A minibinder against chloramphenicol O-acetyltransferase type A

The surface considered here lies on chloramphenicol O-acetyltransferase type A from Bacteroidota, whose sequence below may represent a single domain. Helices, strands and loops all contribute to it, mixing charged side chains with aliphatic and aromatic ones. Every structure and binding effect described is a computational prediction, with no experiment behind it.

Target sequence: MKKISFEDPHRRLHFDFFRNMDSPHFGITADVDITIFLDCVRRSPGLRFTPAIVYLITQTALEISPFCWRIRGEEVVAHDNLKPSFTVPTAASSVFSFCTVPYLQDPTDFHTLAEETIEAMKENPSFEDEPGADDYLFLSAFPWASFTSITHAMNHSPADSIPRITWGKYYKRDQKVFLPLGVQAHHALVDGSDIGRYYQLLEQKLKDSENIFDKFL

Starting binder: SPEFDDEKAERLIAAVLAGEADEETLAEMQEMQARDEGWDDDPALNFIQEVDTMSPEEALALLYRKAADPGNSPRTRYNYASLFLQILYAVQR

Predicted starting complex, target first:
Amino acid sequence: MKKISFEDPHRRLHFDFFRNMDSPHFGITADVDITIFLDCVRRSPGLRFTPAIVYLITQTALEISPFCWRIRGEEVVAHDNLKPSFTVPTAASSVFSFCTVPYLQDPTDFHTLAEETIEAMKENPSFEDEPGADDYLFLSAFPWASFTSITHAMNHSPADSIPRITWGKYYKRDQKVFLPLGVQAHHALVDGSDIGRYYQLLEQKLKDSENIFDKFL
Amino acid sequence: SPEFDDEKAERLIAAVLAGEADEETLAEMQEMQARDEGWDDDPALNFIQEVDTMSPEEALALLYRKAADPGNSPRTRYNYASLFLQILYAVQR
């Protein structure tokens, strides 16, 4: 974790402008092509959809520096790693619990840890987060609709700087399979071009799934 | 042939539902799926994500019923049987 300084005066003005807004968050919703990714999951006996998509979503965020930045009072810090915290079903109720798994670079190691954590959470559900931690990436599944827009509840006192990413129900168009994906972030840290890069890079990883998940094939 | 092989699919589905599927059956099903250019339109694809919202036991029971349902086409039943076998294999490892 390191401190971020906005040395460029224009970048500092941008930061100050958005951090002082009443509602500084913005969201983009767009589709990503998961045709190759979904085929890998379908064909691979050990590869599950949720751990696999969480891995790629988190890896993509780690490669785009503003997604790792957090506002702490008057400072901005950058995390070296992130903890995806994503929704899982529970046997105990109709509401989801959150499953938090630190990112591991090896996709097999991450998938194993994620599966173990999901199983533990289904048996002993918890709604607890670490007090004061901000190295999360908050993820959700919305598998009931192929949404075209989505927004998240966000804290405003202080304004939450943890990005939210939600995927929807995938659908077929023109012989491809598309997954709706909503990205919502603090505009003082993340600009529209950063989210544009996020979608492009994530789609590149999704199309490279056979290589990334080769140990599962 | 570009056509989905209904007769081969029915044989493989029967092996899965009878509890007679083994690693050779899974490999044959994976080979057949790799050649199937129409799987993207199949209703069974919607369950790849959905089964992760269930326990393995619930997913297996659901997929078994759908693979056995004569109201589904041979391709659709095949895809359910393949997903069933994938989950069963993952649980047994």

Each step mutates the binder and is compared with the working design, the highest-ranked sequence up to that point.

Step 1. W39R and S55E put charges into two binder loops. The starting design has no reliable placement on the target, so its Trp39 and Ser55 have no assignable contacts. The variant ranks lower. It cannot be placed reliably either, which leaves the decline unexplained.

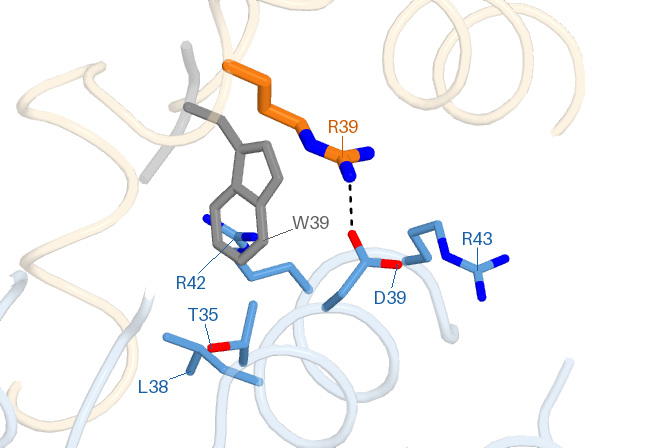
W39R near target Thr35, Leu38, Asp39 and Arg42, with the old side chain gray, the new one orange and target residues blue. Dashes in these pictures mark polar contacts in a single prediction; a bond that most other predictions lack is treated as absent in the text.

Step 2. D40K reverses a loop charge, and Q86R adds a positive charge to the binder's fifth helix. Neither original residue has known partners. Predicted binding is weaker. The binding mode remains uncertain, and the two effects cannot be separated.

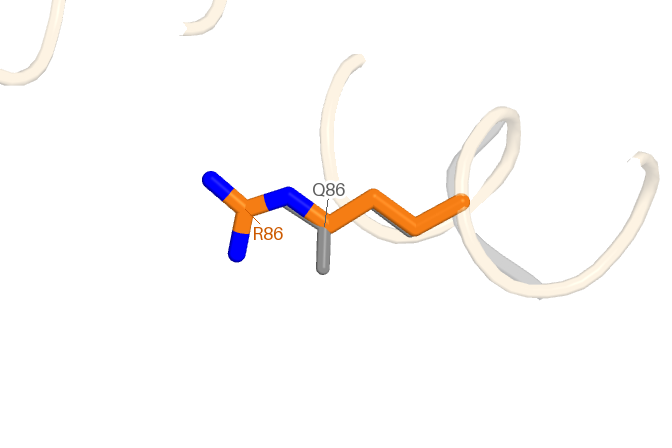
Q86R, with the old binder laid onto the new pose and no target residue near enough to draw.

Step 3. D40S removes the charge of binder Asp40, while L45Q makes Leu45, in the third helix, polar. Their original contacts are likewise unknown. Computed binding goes down, and there is no trustworthy complex to show why.

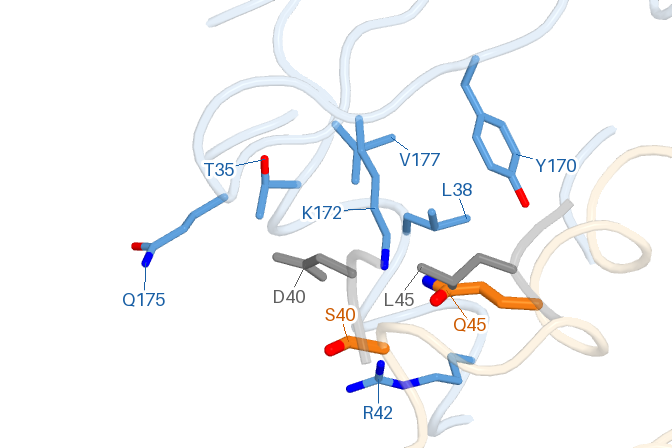
L45Q and D40S with target Leu38, Tyr170, Lys172 and Gln175.

Step 4. D52L exchanges an aspartate in the binder's third helix, its partners undefined, for a hydrophobic residue of similar shape. This variant is predicted to bind more weakly. Aspartate is thus preferred to leucine here, although the unsettled pose offers no reason.

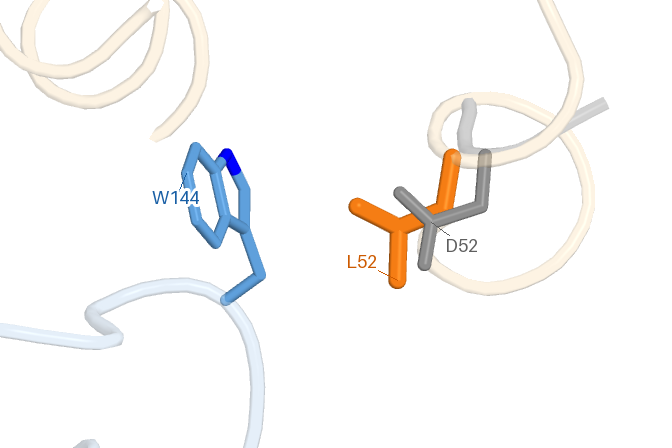
D52L near target Trp144, with the old binder laid onto the new pose.

Step 5. D40E lengthens binder Asp40, still without assigned contacts, by one methylene. The variant ranks far higher and becomes the working design. The binder now takes a well-defined position, with its Glu40 against target Gln175. Since the charge is unchanged, extra reach or a different loop conformation may be responsible; this contact alone hardly explains so large a gain.

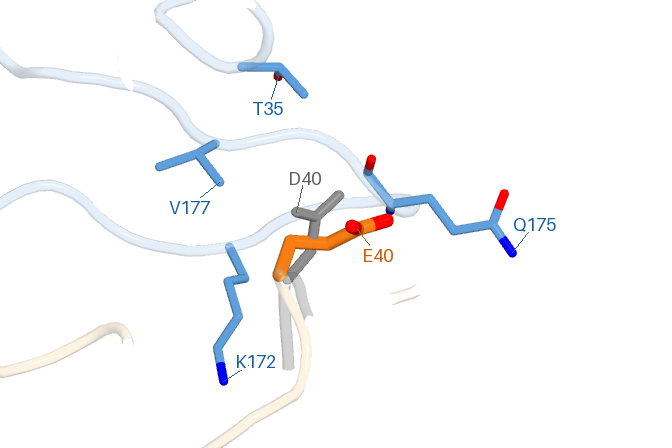
D40E with target Thr35, Lys172, Gln175 and Val177.

Step 6. T53Q puts a longer amide side chain in place of binder Thr53, which rests on target Pro143 from the third helix. Predicted binding is essentially unchanged, and the mutation is not kept. The glutamine meets the same proline, apparently doing the same job.

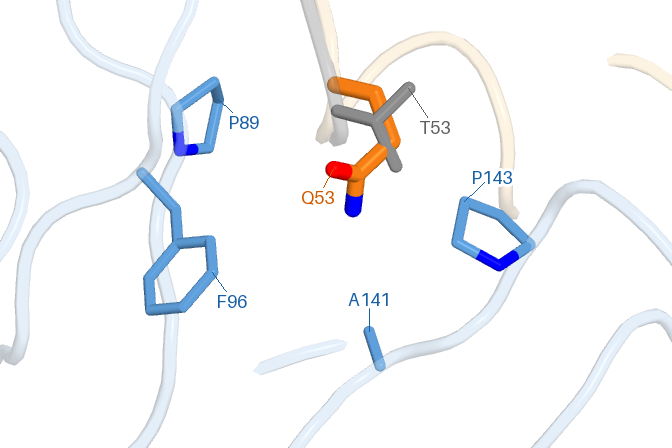
T53Q with target Pro89, Phe96, Ala141 and Pro143.

Step 7. T53Q is combined with S55L. Binder Thr53 touches target Pro143, whereas the loop serine has no lasting partner. Computed binding goes up, and both mutations are carried forward. Binder Leu55 lies against target Thr90, Ala91 and Lys122, and binder Gln53 against target Ala141 and Pro143. Elsewhere, binder Gln49 gains contact with that proline, while binder Gln86 loses a hydrogen bond to the backbone of target Arg42. Because T53Q alone is neutral, the leucine probably supplies the gain, perhaps with the glutamine's help, by covering nonpolar surface beyond serine's reach.

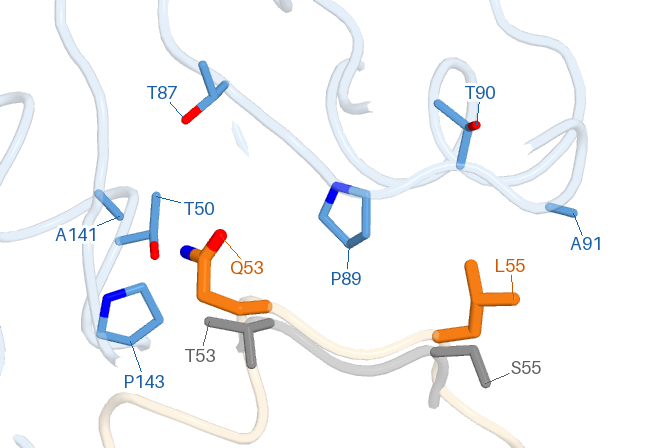
T53Q and S55L with target Thr90, Ala91, Ala141 and Pro143.

Step 8. Q53Y and P56L replace binder Gln53, which contacts target Ala141 and Pro143, and the fourth-helix proline that grazes target Glu119 and Lys122. Predicted binding is far weaker, and the binder no longer has a dependable placement. The tyrosine may be too bulky, or the proline may be needed to shape the start of its helix.

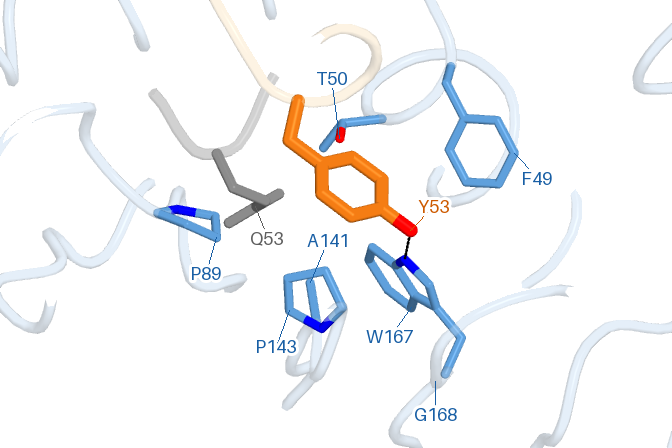
Q53Y with target Phe49, Ala141, Pro143 and Trp167.

Step 9. E40L and L45I come together. In the working design, binder Glu40 now leans on target Lys172, while binder Leu45 touches target Leu38 and Tyr170 and hydrogen-bonds to that tyrosine through its backbone. The variant is predicted to bind more tightly, and both mutations stay. Binder Leu40 meets target Gln175; binder Ile45 keeps the backbone bond but gives up the packing. Binder Asp41 also loses contact with target Lys172. Leucine may suit the aliphatic part of the target glutamine without the cost of desolvating a charge, but neither mutation can be credited separately.

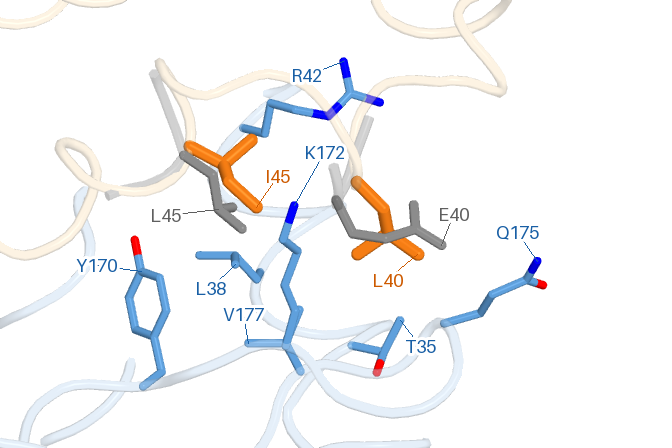
E40L and L45I with target Leu38, Tyr170, Lys172 and Gln175.

Step 10. V51D and D52Q alter neighbors in the binder's third helix. The valine only brushes target Arg48. The aspartate forms a salt bridge with that arginine, hydrogen-bonds to the backbone of target Phe49 and Thr50, and both touches and bonds to the threonine side chain; its own backbone bonds to target Lys122. The pair ranks lower. Binder Asp51 takes over the bonds to target Phe49 and Thr50, while binder Gln52 turns to target Phe49, Ala141 and Trp167, and several other contacts shift. The salt bridge is gone, suggesting that a displaced carboxylate is an imperfect substitute.

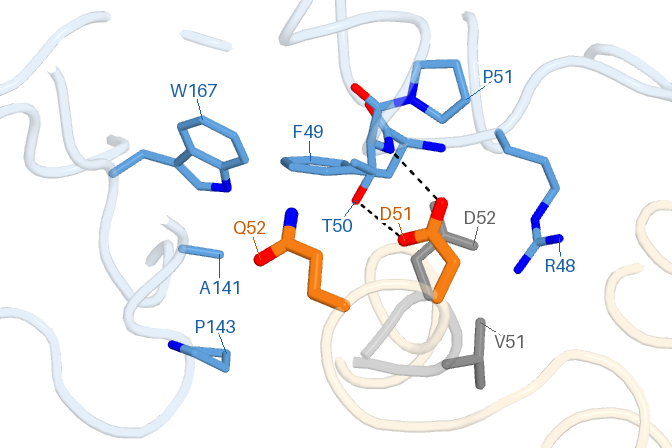
D52Q and V51D with target Arg48, Phe49, Thr50 and Trp167.

Step 11. W39F and R93K are conservative loop changes. Binder Trp39 spreads across target Thr35, Leu38, Asp39 and Arg42, hydrogen-bonding to the aspartate, and binder Arg93 forms a salt bridge with target Glu115. Computed binding goes down. The phenylalanine retains only target Arg42, the lysine scarcely reaches the glutamate, and binder Gln33 loses its bond to the backbone of target Arg42. Either mutation could account for the decline on this evidence.

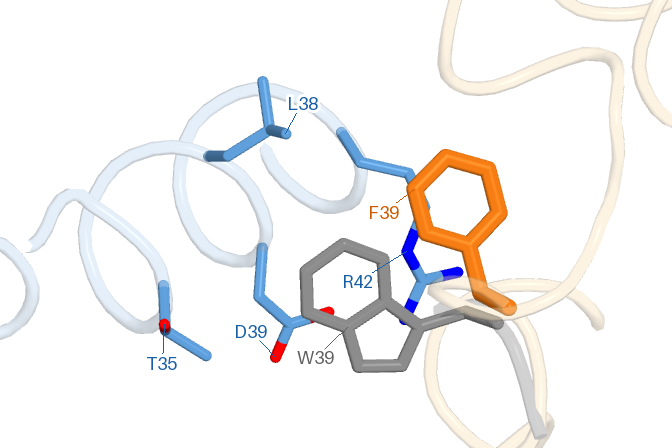
W39F with target Thr35, Leu38, Asp39 and Arg42.

Step 12. D36G and D52L remove two binder carboxylates. Asp36, in a loop, merely skims target Arg42, whereas binder Asp52 holds the polar network around target Arg48, Phe49 and Thr50. The variant ranks far lower and has no clear binding mode. Leucine's side chain can make none of those bonds, a likely cause that agrees with step 4, though glycine may also loosen the loop.

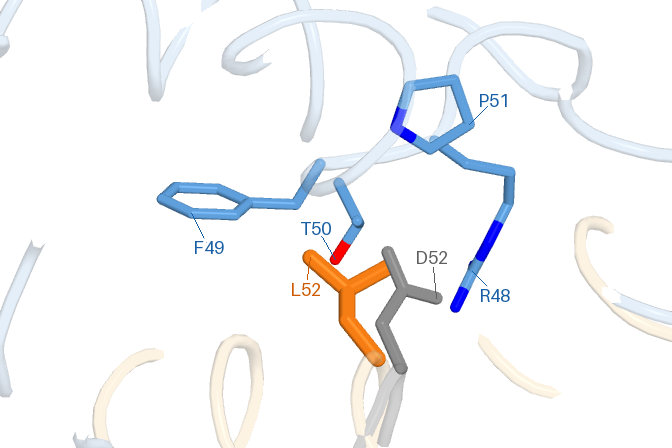
D52L with target Arg48, Phe49, Thr50 and Pro51, the variant laid onto the earlier design's pose.

Step 13. L40S shrinks the binder loop residue resting on target Gln175, and E50P replaces a third-helix glutamate that has no consistent partner. The variant is predicted to bind far more weakly. The serine makes no stable contact, and the new proline just reaches target Pro143. Binder Gln33, Trp39 and Ile48 lose contacts with target Arg42, Thr35 and Val41, respectively. Proline, lacking a backbone amide hydrogen, may distort the helix, but the missing leucine could also contribute.

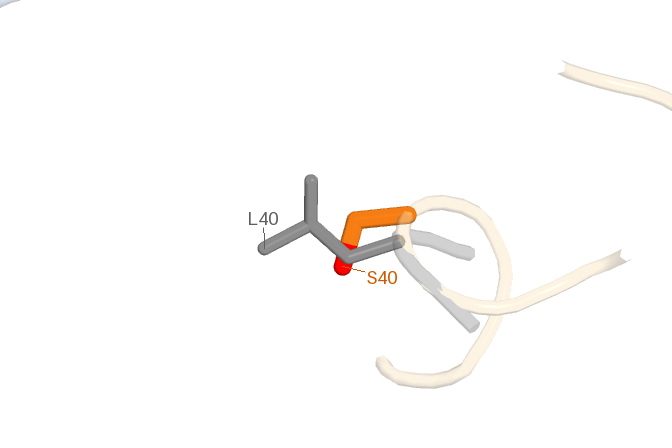
L40S, with the old binder laid onto the new pose and no target residue within drawing distance.

Step 14. V51G strips the side chain from binder Val51, in light contact with target Arg48, and L55I moves the branch point of binder Leu55, which covers target Thr90, Ala91 and Lys122. Predicted binding is weaker. The glycine still grazes the arginine, the isoleucine trades target Lys122 for Pro89, and binder Gln49 gains a bond to the backbone of target Tyr170. A less stable helix or a poorer fit of isoleucine could explain the result.

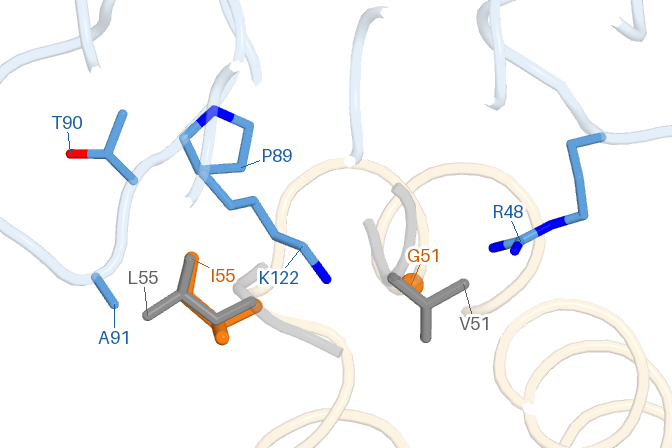
L55I and V51G with target Arg48, Pro89, Thr90, Ala91 and Lys122.

Step 15. E50Y places an aromatic ring at the binder's unengaged Glu50, and R93V removes the arginine paired with target Glu115. The ranking holds about level, and the working design is retained. Neither new residue engages the target steadily. The salt bridge therefore seems dispensable, as exposed ion pairs often are, unless the tyrosine offsets its loss.

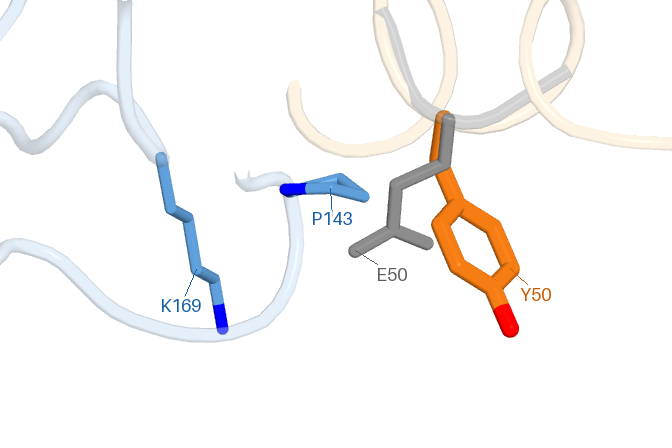
E50Y with target Pro143 and Lys169.

Step 16. W39F alone replaces the binder tryptophan that spans target Thr35, Leu38, Asp39 and Arg42. It ranks lower. The phenylalanine again touches only target Arg42. Binder Gln33 loses contacts with target Arg42 and Arg43, and binder Ile48 with target Val41, although binder Ile45 gains target Leu38. The indole's broad face and hydrogen-bond donor probably both matter, and their loss could suffice to explain step 11.

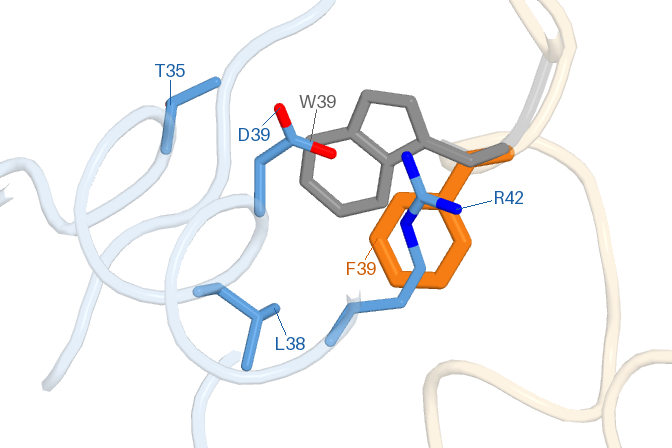
The single mutation W39F with target Thr35, Leu38, Asp39 and Arg42.

The best design overall comes from step 9 and differs from the start by D40L, L45I, T53Q and S55L. It ranks far higher than the starting binder, and its interface is predicted with confidence.

Final binder: SPEFDDEKAERLIAAVLAGEADEETLAEMQEMQARDEGWLDDPAINFIQEVDQMLPEEALALLYRKAADPGNSPRTRYNYASLFLQILYAVQR

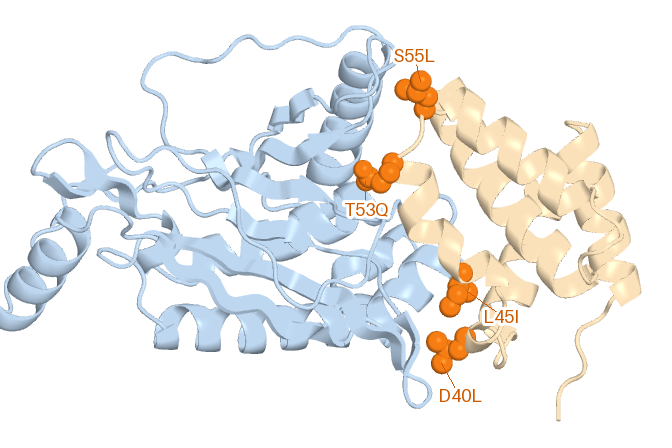
The final complex, with the target pale blue, the binder pale orange and side chains that differ from the start as orange spheres.

Against this target, the predictions favor an interface carried by the binder's third helix and its flanking loops. Binder position 52 calls for aspartate, to pair with target Arg48 and bond to the adjacent backbone. Position 39 prefers tryptophan, lying along a target helix and donating a hydrogen bond to target Asp39. Leucine suits binder position 55, against target Thr90, Ala91 and Lys122. At position 40, glutamate is much better than aspartate, and leucine together with binder Ile45 is better still. Binder Gln33, Ile48 and Gln49 also make extensive modelled contacts but are untested, while position 53 accepts threonine or glutamine and position 93 appears tolerant.

The predictions disfavor a smaller ring at binder position 39 and removing or shifting the carboxylate at 52. Proline or glycine in the third helix, and tyrosine at 53 with loss of binder Pro56, are also best avoided, although that evidence comes only from paired mutations.